# Mutating a minibinder against a PadR family transcriptional regulator

The binder covers a patch of a PadR family transcriptional regulator built around a helix bearing two tyrosines, flanked by strands and a loop rich in basic residues. The starting design is a helical minibinder of 65 residues.

Target sequence: MKELTLSEIIFLLAIWRLEDNAYGVTIRKQIAKVTWKTYTYGTLYSALDQLFKKGYVIKSAGPPTPERGGRSKIFYKLTQEGIKALKASRELQKTIWRGIPELTFAKV

Starting binder sequence: SAKERLEKFEEEFQDYDDEVFQKFFVEMEKVFPKGSREDIKKVFEKFAGSFDSELAAKIKKFLGL

Folding the sequences together gives this model.
Amino acid sequence: MKELTLSEIIFLLAIWRLEDNAYGVTIRKQIAKVTWKTYTYGTLYSALDQLFKKGYVIKSAGPPTPERGGRSKIFYKLTQEGIKALKASRELQKTIWRGIPELTFAKV
Amino acid sequence: SAKERLEKFEEEFQDYDDEVFQKFFVEMEKVFPKGSREDIKKVFEKFAGSFDSELAAKIKKFLGL
Repeated sequence: MKELTLSEIIFLLAIWRLEDNAYGVTIRKQIAKVTWKTYTYGTLYSALDQLFKKGYVIKSAGPPTPERGGRSKIFYKLTQEGIKALKASRELQKTIWRGIPELTFAKV
Repeated sequence: SAKERLEKFEEEFQDYDDEVFQKFFVEMEKVFPKGSREDIKKVFEKFAGSFDSELAAKIKKFLGL
């Protein structure tokens, strides 16, 4: 089973947190809020397309908006495989951190 | 700088996020490292048929084409 990269975890969690309101602008804002990293839209959409190709997300078109000439927003949701991958990633993190002595700057 | 030009373009058009426009953002970002007018023009022309005339004119003006 392939492990998620940190970037993939960040994207999938942002989509999950946004529930039924995950599209490019909201995903970008959510990631920036949590990571203080602002993606360009080209990079964002390339990453989302890769998650779609890997089977971790699905896309759906929202209703057309008259303001934008009838163009629809594209919404994202996690697949069962995306949810399973996130759960596996969380369990791995629990395991690798178990029993670790406190990280400290005791002497500087 | 090329990064600042890309950011201004993306901010101007961020409300367009349908599948066609998503691909347009991806392709436009690929050409901004070089920044040549001809490369930008080729990407615009690849997608221009997907835009209505008002949107196409706005994009073309913004890109300096």

All complexes described here are computed models, and all outcomes are predictions rather than measurements.

At the start, binder E10 and Q14 hydrogen-bond with target Y41. The binder's second helix lays Q22, F25, V26 and E29 along the target from T40 to S46, while the loop carrying binder Y16, D17 and D18 meets target R71 and K73. Each design is made from the best one so far, the incumbent, and compared with it. All mutations are in the binder.

## 1. D17P+L55I

D17P+L55I gives a large predicted loss, with no reliable placement of the binder. D17 lies against target K73, whereas L55 in the fourth helix only grazes target R71. Proline removes a negative charge beside a lysine and constrains the loop, which may explain the result, though isoleucine could also disturb its helix.

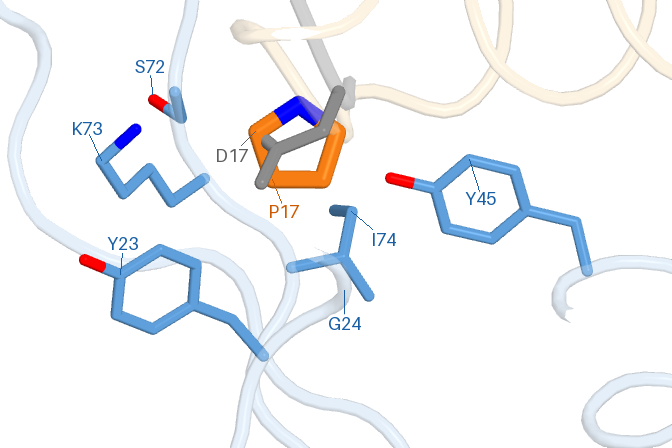
D17P overlaid on the incumbent's pose near target Y45, K73 and I74, with the old side chain gray, the new one orange and target residues blue. Throughout, dashed lines are the polar contacts of just the one model drawn; the text counts only contacts that most of the models share.

## 2. Q22F+L55P

Q22F+L55P is predicted to be severely damaging, and the binding mode becomes uncertain. Q22 rests on target Y45 and hydrogen-bonds to target Y76, a bond phenylalanine cannot make. Proline at 55 may also break the fourth helix.

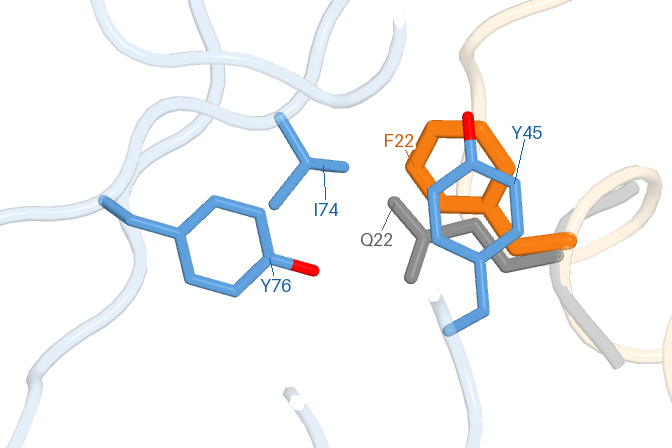
Q22F overlaid on the incumbent's pose, with target Y45, I74 and Y76.

## 3. E10V+D15E+F25N

E10V+D15E+F25N comes out far behind in the prediction. V10 touches target V25 and Y41 but lacks the glutamate's hydrogen bonds to the backbone of target Y41 and G42. N25 gives up the phenylalanine's contact with target Y41 and Y45, and binder Q14 and Q22 lose their bonds to target tyrosines. E15 gains salt bridges to target R68 and K73, and binder E7 one to target R28, but peripheral charge pairs apparently cannot make up for a loosened center.

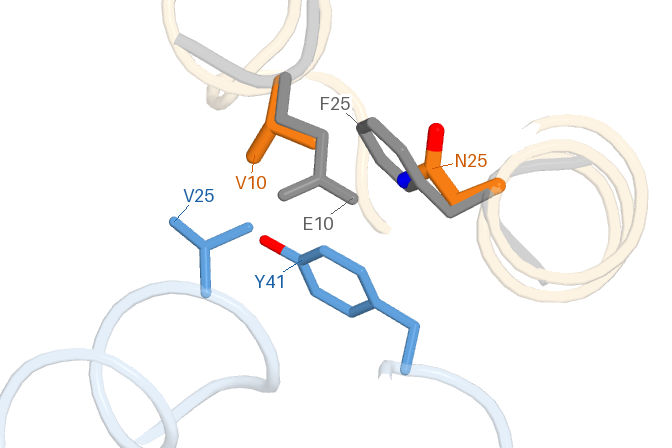
E10V and F25N with target V25 and Y41, the old binder overlaid on the new pose.

## 4. V26I+E29V+F51L

V26I+E29V+F51L is expected to hurt badly and yields no dependable complex. V26 fits against target G42, Y45 and S46, where a larger side chain may be crowded. Valine at 29 cannot reproduce the glutamate's hydrogen bonds to target T40, G42 and T43. F51 has only marginal contact with target R71.

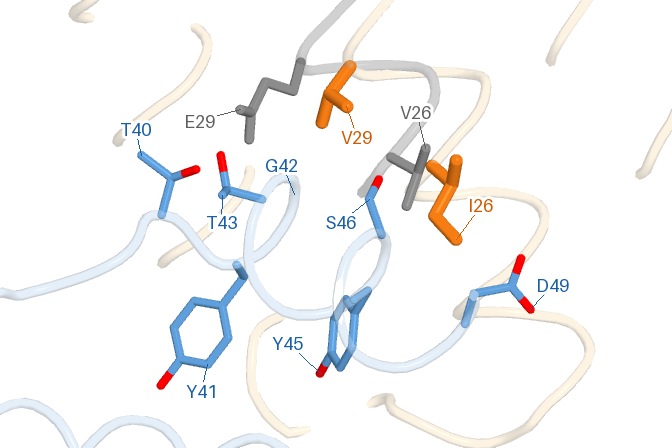
E29V and V26I beside target T40, G42, T43, Y45 and S46.

## 5. E10S+Y16W

With E10S+Y16W, the predicted loss is large and the binder's position is unresolved. Serine is probably too short to reach the target backbone that E10 binds. Tryptophan keeps an aromatic ring where Y16 meets target R71, but adds bulk.

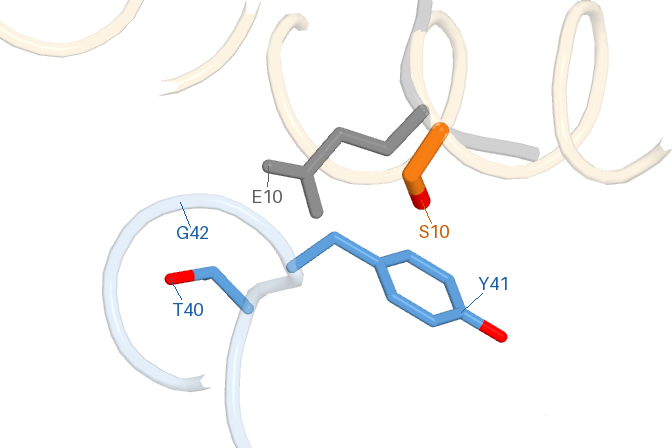
E10S overlaid on the incumbent's pose, with target T40, Y41 and G42.

## 6. E10S+Q14V

E10S+Q14V is predicted to destabilize the complex greatly, again leaving no trustworthy pose. Both original residues hydrogen-bond with target Y41 and lie against it. Shortening them together plausibly strips that tyrosine of its polar partners.

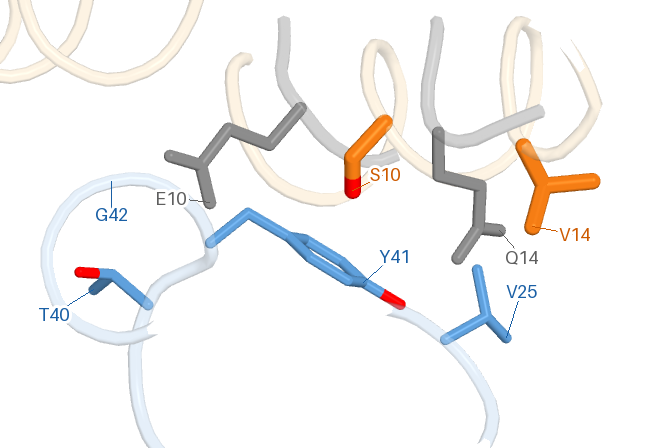
E10S and Q14V near target V25, T40, Y41 and G42.

## 7. E10R+Y16E+F21L

E10R+Y16E+F21L falls far behind in the prediction, without a settled binding mode. Arginine cannot accept hydrogen bonds from the target backbone as a carboxylate can. Glutamate at 16 offers target R71 an opposite charge but takes away the ring it lies against. F21 makes no persistent target contact and may instead support the binder's fold.

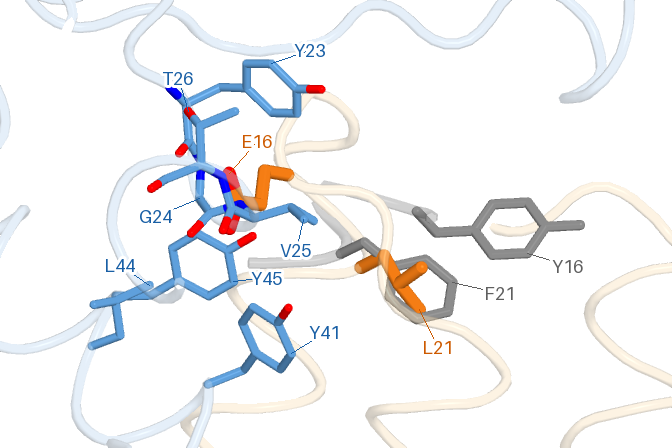
Y16E and F21L overlaid on the incumbent's pose, with target Y23, V25, Y41 and Y45.

## 8. Q14E+F47Y+L55F

Q14E+F47Y+L55F produces a large predicted loss, and the model cannot place the binder with confidence. Q14E charges a side chain that hydrogen-bonds to target Y41. F47 and L55 have little or no target contact, so enlarging them may strain the binder itself. The contacts do not single out a cause.

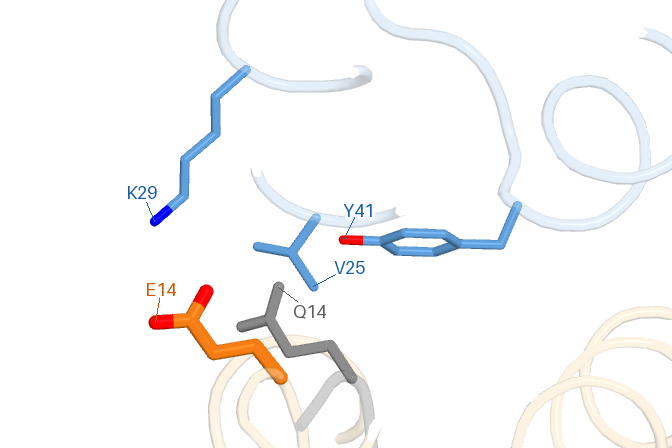
Q14E with target V25, K29 and Y41.

## 9. E10Q+D17G+L55V

E10Q+D17G+L55V is predicted to be highly damaging, with no credible docking. Glutamine keeps the length of E10 but not its charge, and glycine removes the side chain facing target K73. Losing both acids could matter on this basic surface, as could a smaller, branched residue in the fourth helix.

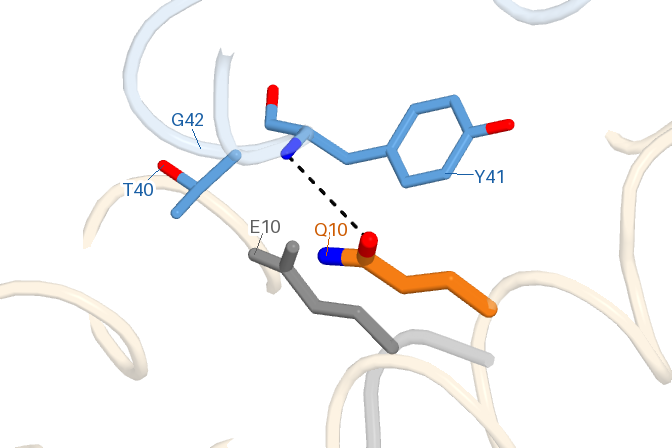
E10Q next to target T40, Y41 and G42.

## 10. E10W+Y16W+S50D

E10W+Y16W+S50D is expected to hurt greatly, and no reliable pose emerges. Tryptophan at 10 puts a bulky ring where a carboxylate meets the target backbone. The other mutations alter two partners of target R71: Y16, which lies against it, and S50, which binds it through the binder backbone.

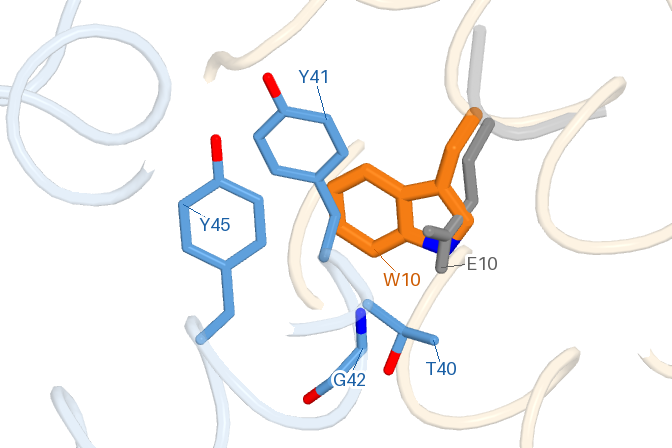
E10W overlaid on the incumbent's pose, with target T40, Y41, G42 and Y45.

## 11. E29D+F44Y

E29D+F44Y gives a predicted gain and becomes the incumbent. The shorter D29 keeps a hydrogen bond to target T40 and contact with target G42, but drops the bonds to target T43 and the G42 backbone. Binder E10 also loses its bond to target G42, and binder S50 its bond to target R71. Neither residue at 44 touches the target consistently. The contacts do not explain the gain, which could come from either mutation.

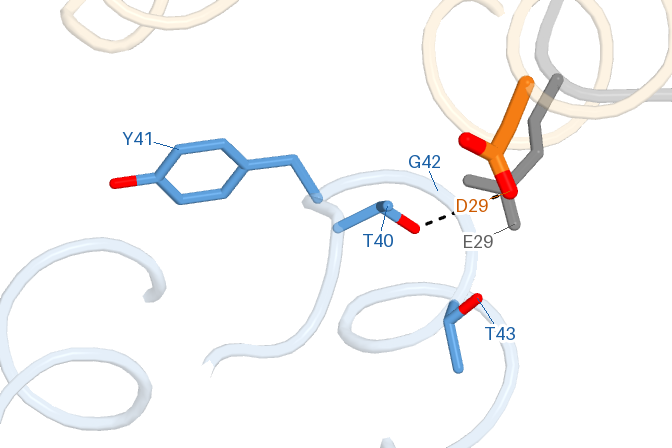
E29D beside target T40, Y41, G42 and T43.

## 12. Q14K+D17E

Q14K+D17E comes out behind the new incumbent in the prediction. K14 still lies against target V25 and Y41 but loses the hydrogen bond to Y41. In the incumbent, D17 forms a salt bridge with target R68. The longer E17 stays by target K73 but trades that bridge for contact with target Y23 and V25 and a bond to the G24 backbone, possibly an unfavorable exchange.

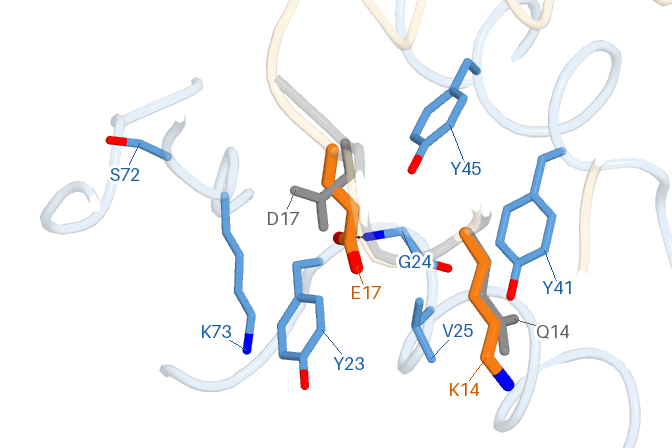
D17E and Q14K with target Y23, G24, V25, Y41 and K73.

## 13. Q22K+V26I+Y44F

Q22K+V26I+Y44F is predicted to destabilize the complex substantially. K22 gains a salt bridge to target D49, but loses the hydrogen bond to target Y76 and brings a positive charge close to target K59. I26 retains target Y45 and S46 but no longer touches G42, suggesting a poorer fit. Reverting position 44 may contribute too, although it adds or removes no lasting target contact.

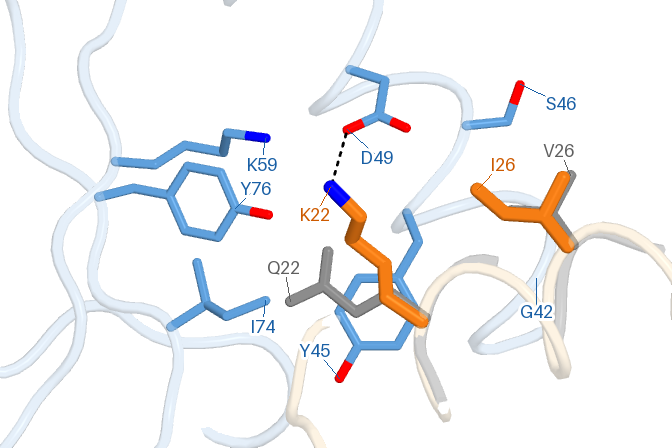
Q22K and V26I among target G42, Y45, S46, D49, K59 and Y76.

## 14. E10T+Y16E

For E10T+Y16E, the prediction is a large loss with an uncertain pose. E10 in this incumbent forms a salt bridge with target R28 as well as its bond to the target Y41 backbone. Threonine lacks the charge and probably the reach for these, while Y16E again removes the ring beside target R71.

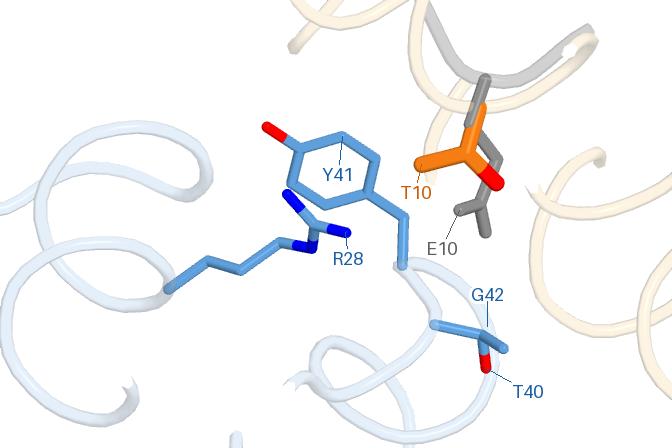
E10T near target R28, T40, Y41 and G42.

## 15. E10Y+Q14I+L55M

E10Y+Q14I+L55M is predicted to be very damaging, leaving the binder without a clear position. Tyrosine cannot form the salt bridge to target R28, and isoleucine cannot hydrogen-bond to target Y41. Extra hydrophobic surface seems a poor substitute here, though the change in the fourth helix may share responsibility.

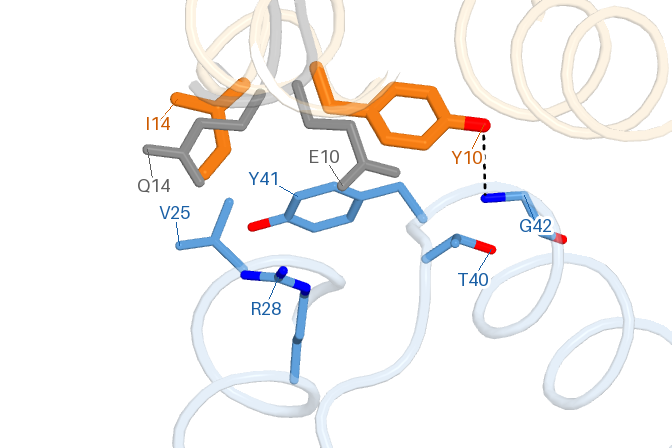
E10Y and Q14I with target V25, R28, T40 and Y41.

## 16. E10T+D18E+F21Y

E10T+D18E+F21Y trails far behind in the prediction and gives no dependable pose. D18E preserves the charge that pairs with target R71 but lengthens its reach, and F21Y adds a hydroxyl to a ring that just brushes that arginine. Both are conservative, so the missing E10 carboxylate is a plausible, though unisolated, cause.

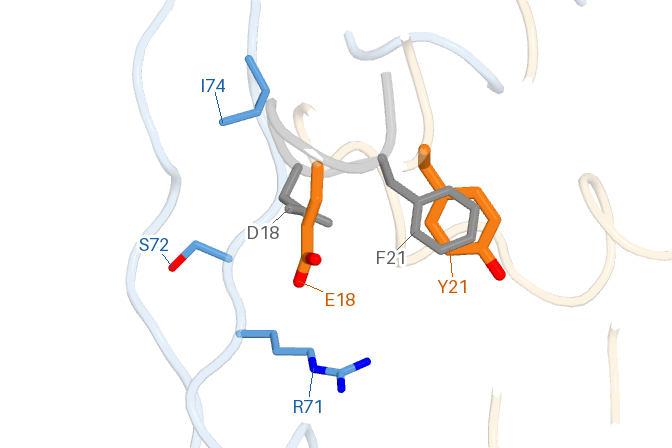
D18E and F21Y beside target R71, S72 and I74.

## 17. Q14K+F25H+F62V

Q14K+F25H+F62V is predicted to be advantageous and replaces the incumbent. H25 keeps the phenylalanine's contacts with target Y41 and Y45, which the asparagine in design 3 does not, suggesting that a flat ring suits this site. K14 stays against target V25 and Y41 without the hydrogen bond, and binder S50 regains its backbone bond to target R71. Position 62 has no persistent target contact before or after.

No single mutation can be credited. However, Q14K also appears in design 12, so the predicted loss there may owe more to D17E.

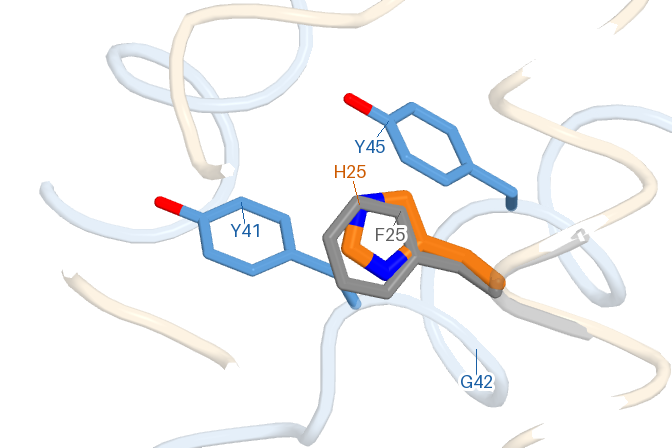
F25H with target Y41, G42 and Y45.

## 18. E10M+D17N

E10M+D17N is expected to hurt. M10 maintains contact with target T40 and Y41 but loses the bond to the Y41 backbone. N17 remains by target K73 while losing target Y45 and the salt bridge to target R68. The pose survives, and binder D29 gains contact with target T40, but similar shapes apparently do not replace the two carboxylates.

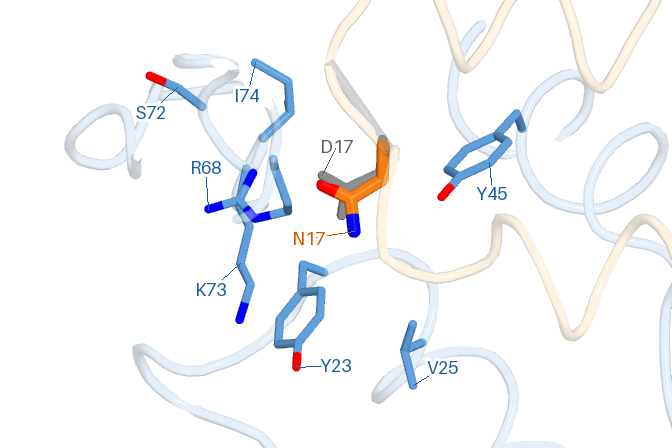
D17N near target Y45, R68, K73 and I74.

## The best design and what the target favors

Design 17 is the best overall, carrying Q14K+F25H+E29D+F44Y+F62V relative to the start. It comes out ahead of the starting binder in the prediction, and its interface is modeled with confidence.

Final binder sequence: SAKERLEKFEEEFKDYDDEVFQKFHVEMDKVFPKGSREDIKKVYEKFAGSFDSELAAKIKKVLGL

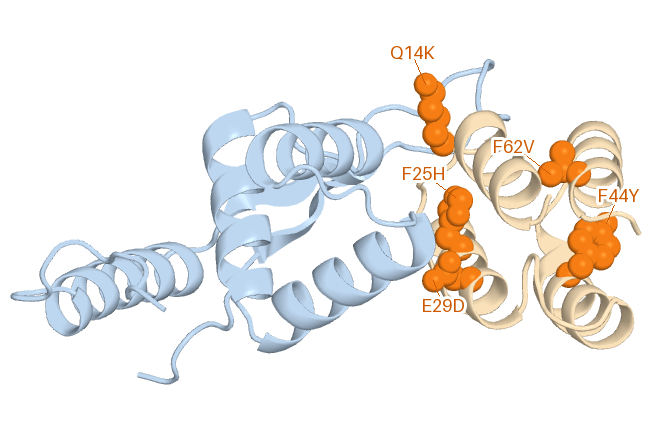
The whole final complex, with the target pale blue, the binder pale orange and side chains that differ from the start as orange spheres.

The predictions favor a binder that covers target Y41 and Y45 and surrounds them with polar and acidic groups. At the center, that means a ring at binder position 25, a compact valine at 26 against target G42, and a neutral glutamine at 22 bonding to target Y76. Position 29 suits an acid, with aspartate bonding to target T40 and T43 in the final model. Position 10 favors glutamate at the target Y41 backbone, while 14 accommodates glutamine or lysine along target V25 and Y41.

At the basic edge, the favored arrangement pairs binder D17 with target R68, D18 with R71 and E19 with K59, and lays binder Y16 against both arginines.

The predictions argue against replacing binder E10, D17 or Y16, enlarging V26, or placing a positive charge near target K59. Binder L55 also merits caution despite its minimal target contact, since every design that changes it shows a large predicted loss. Because mutations always come in combination, these preferences remain inferences about individual positions.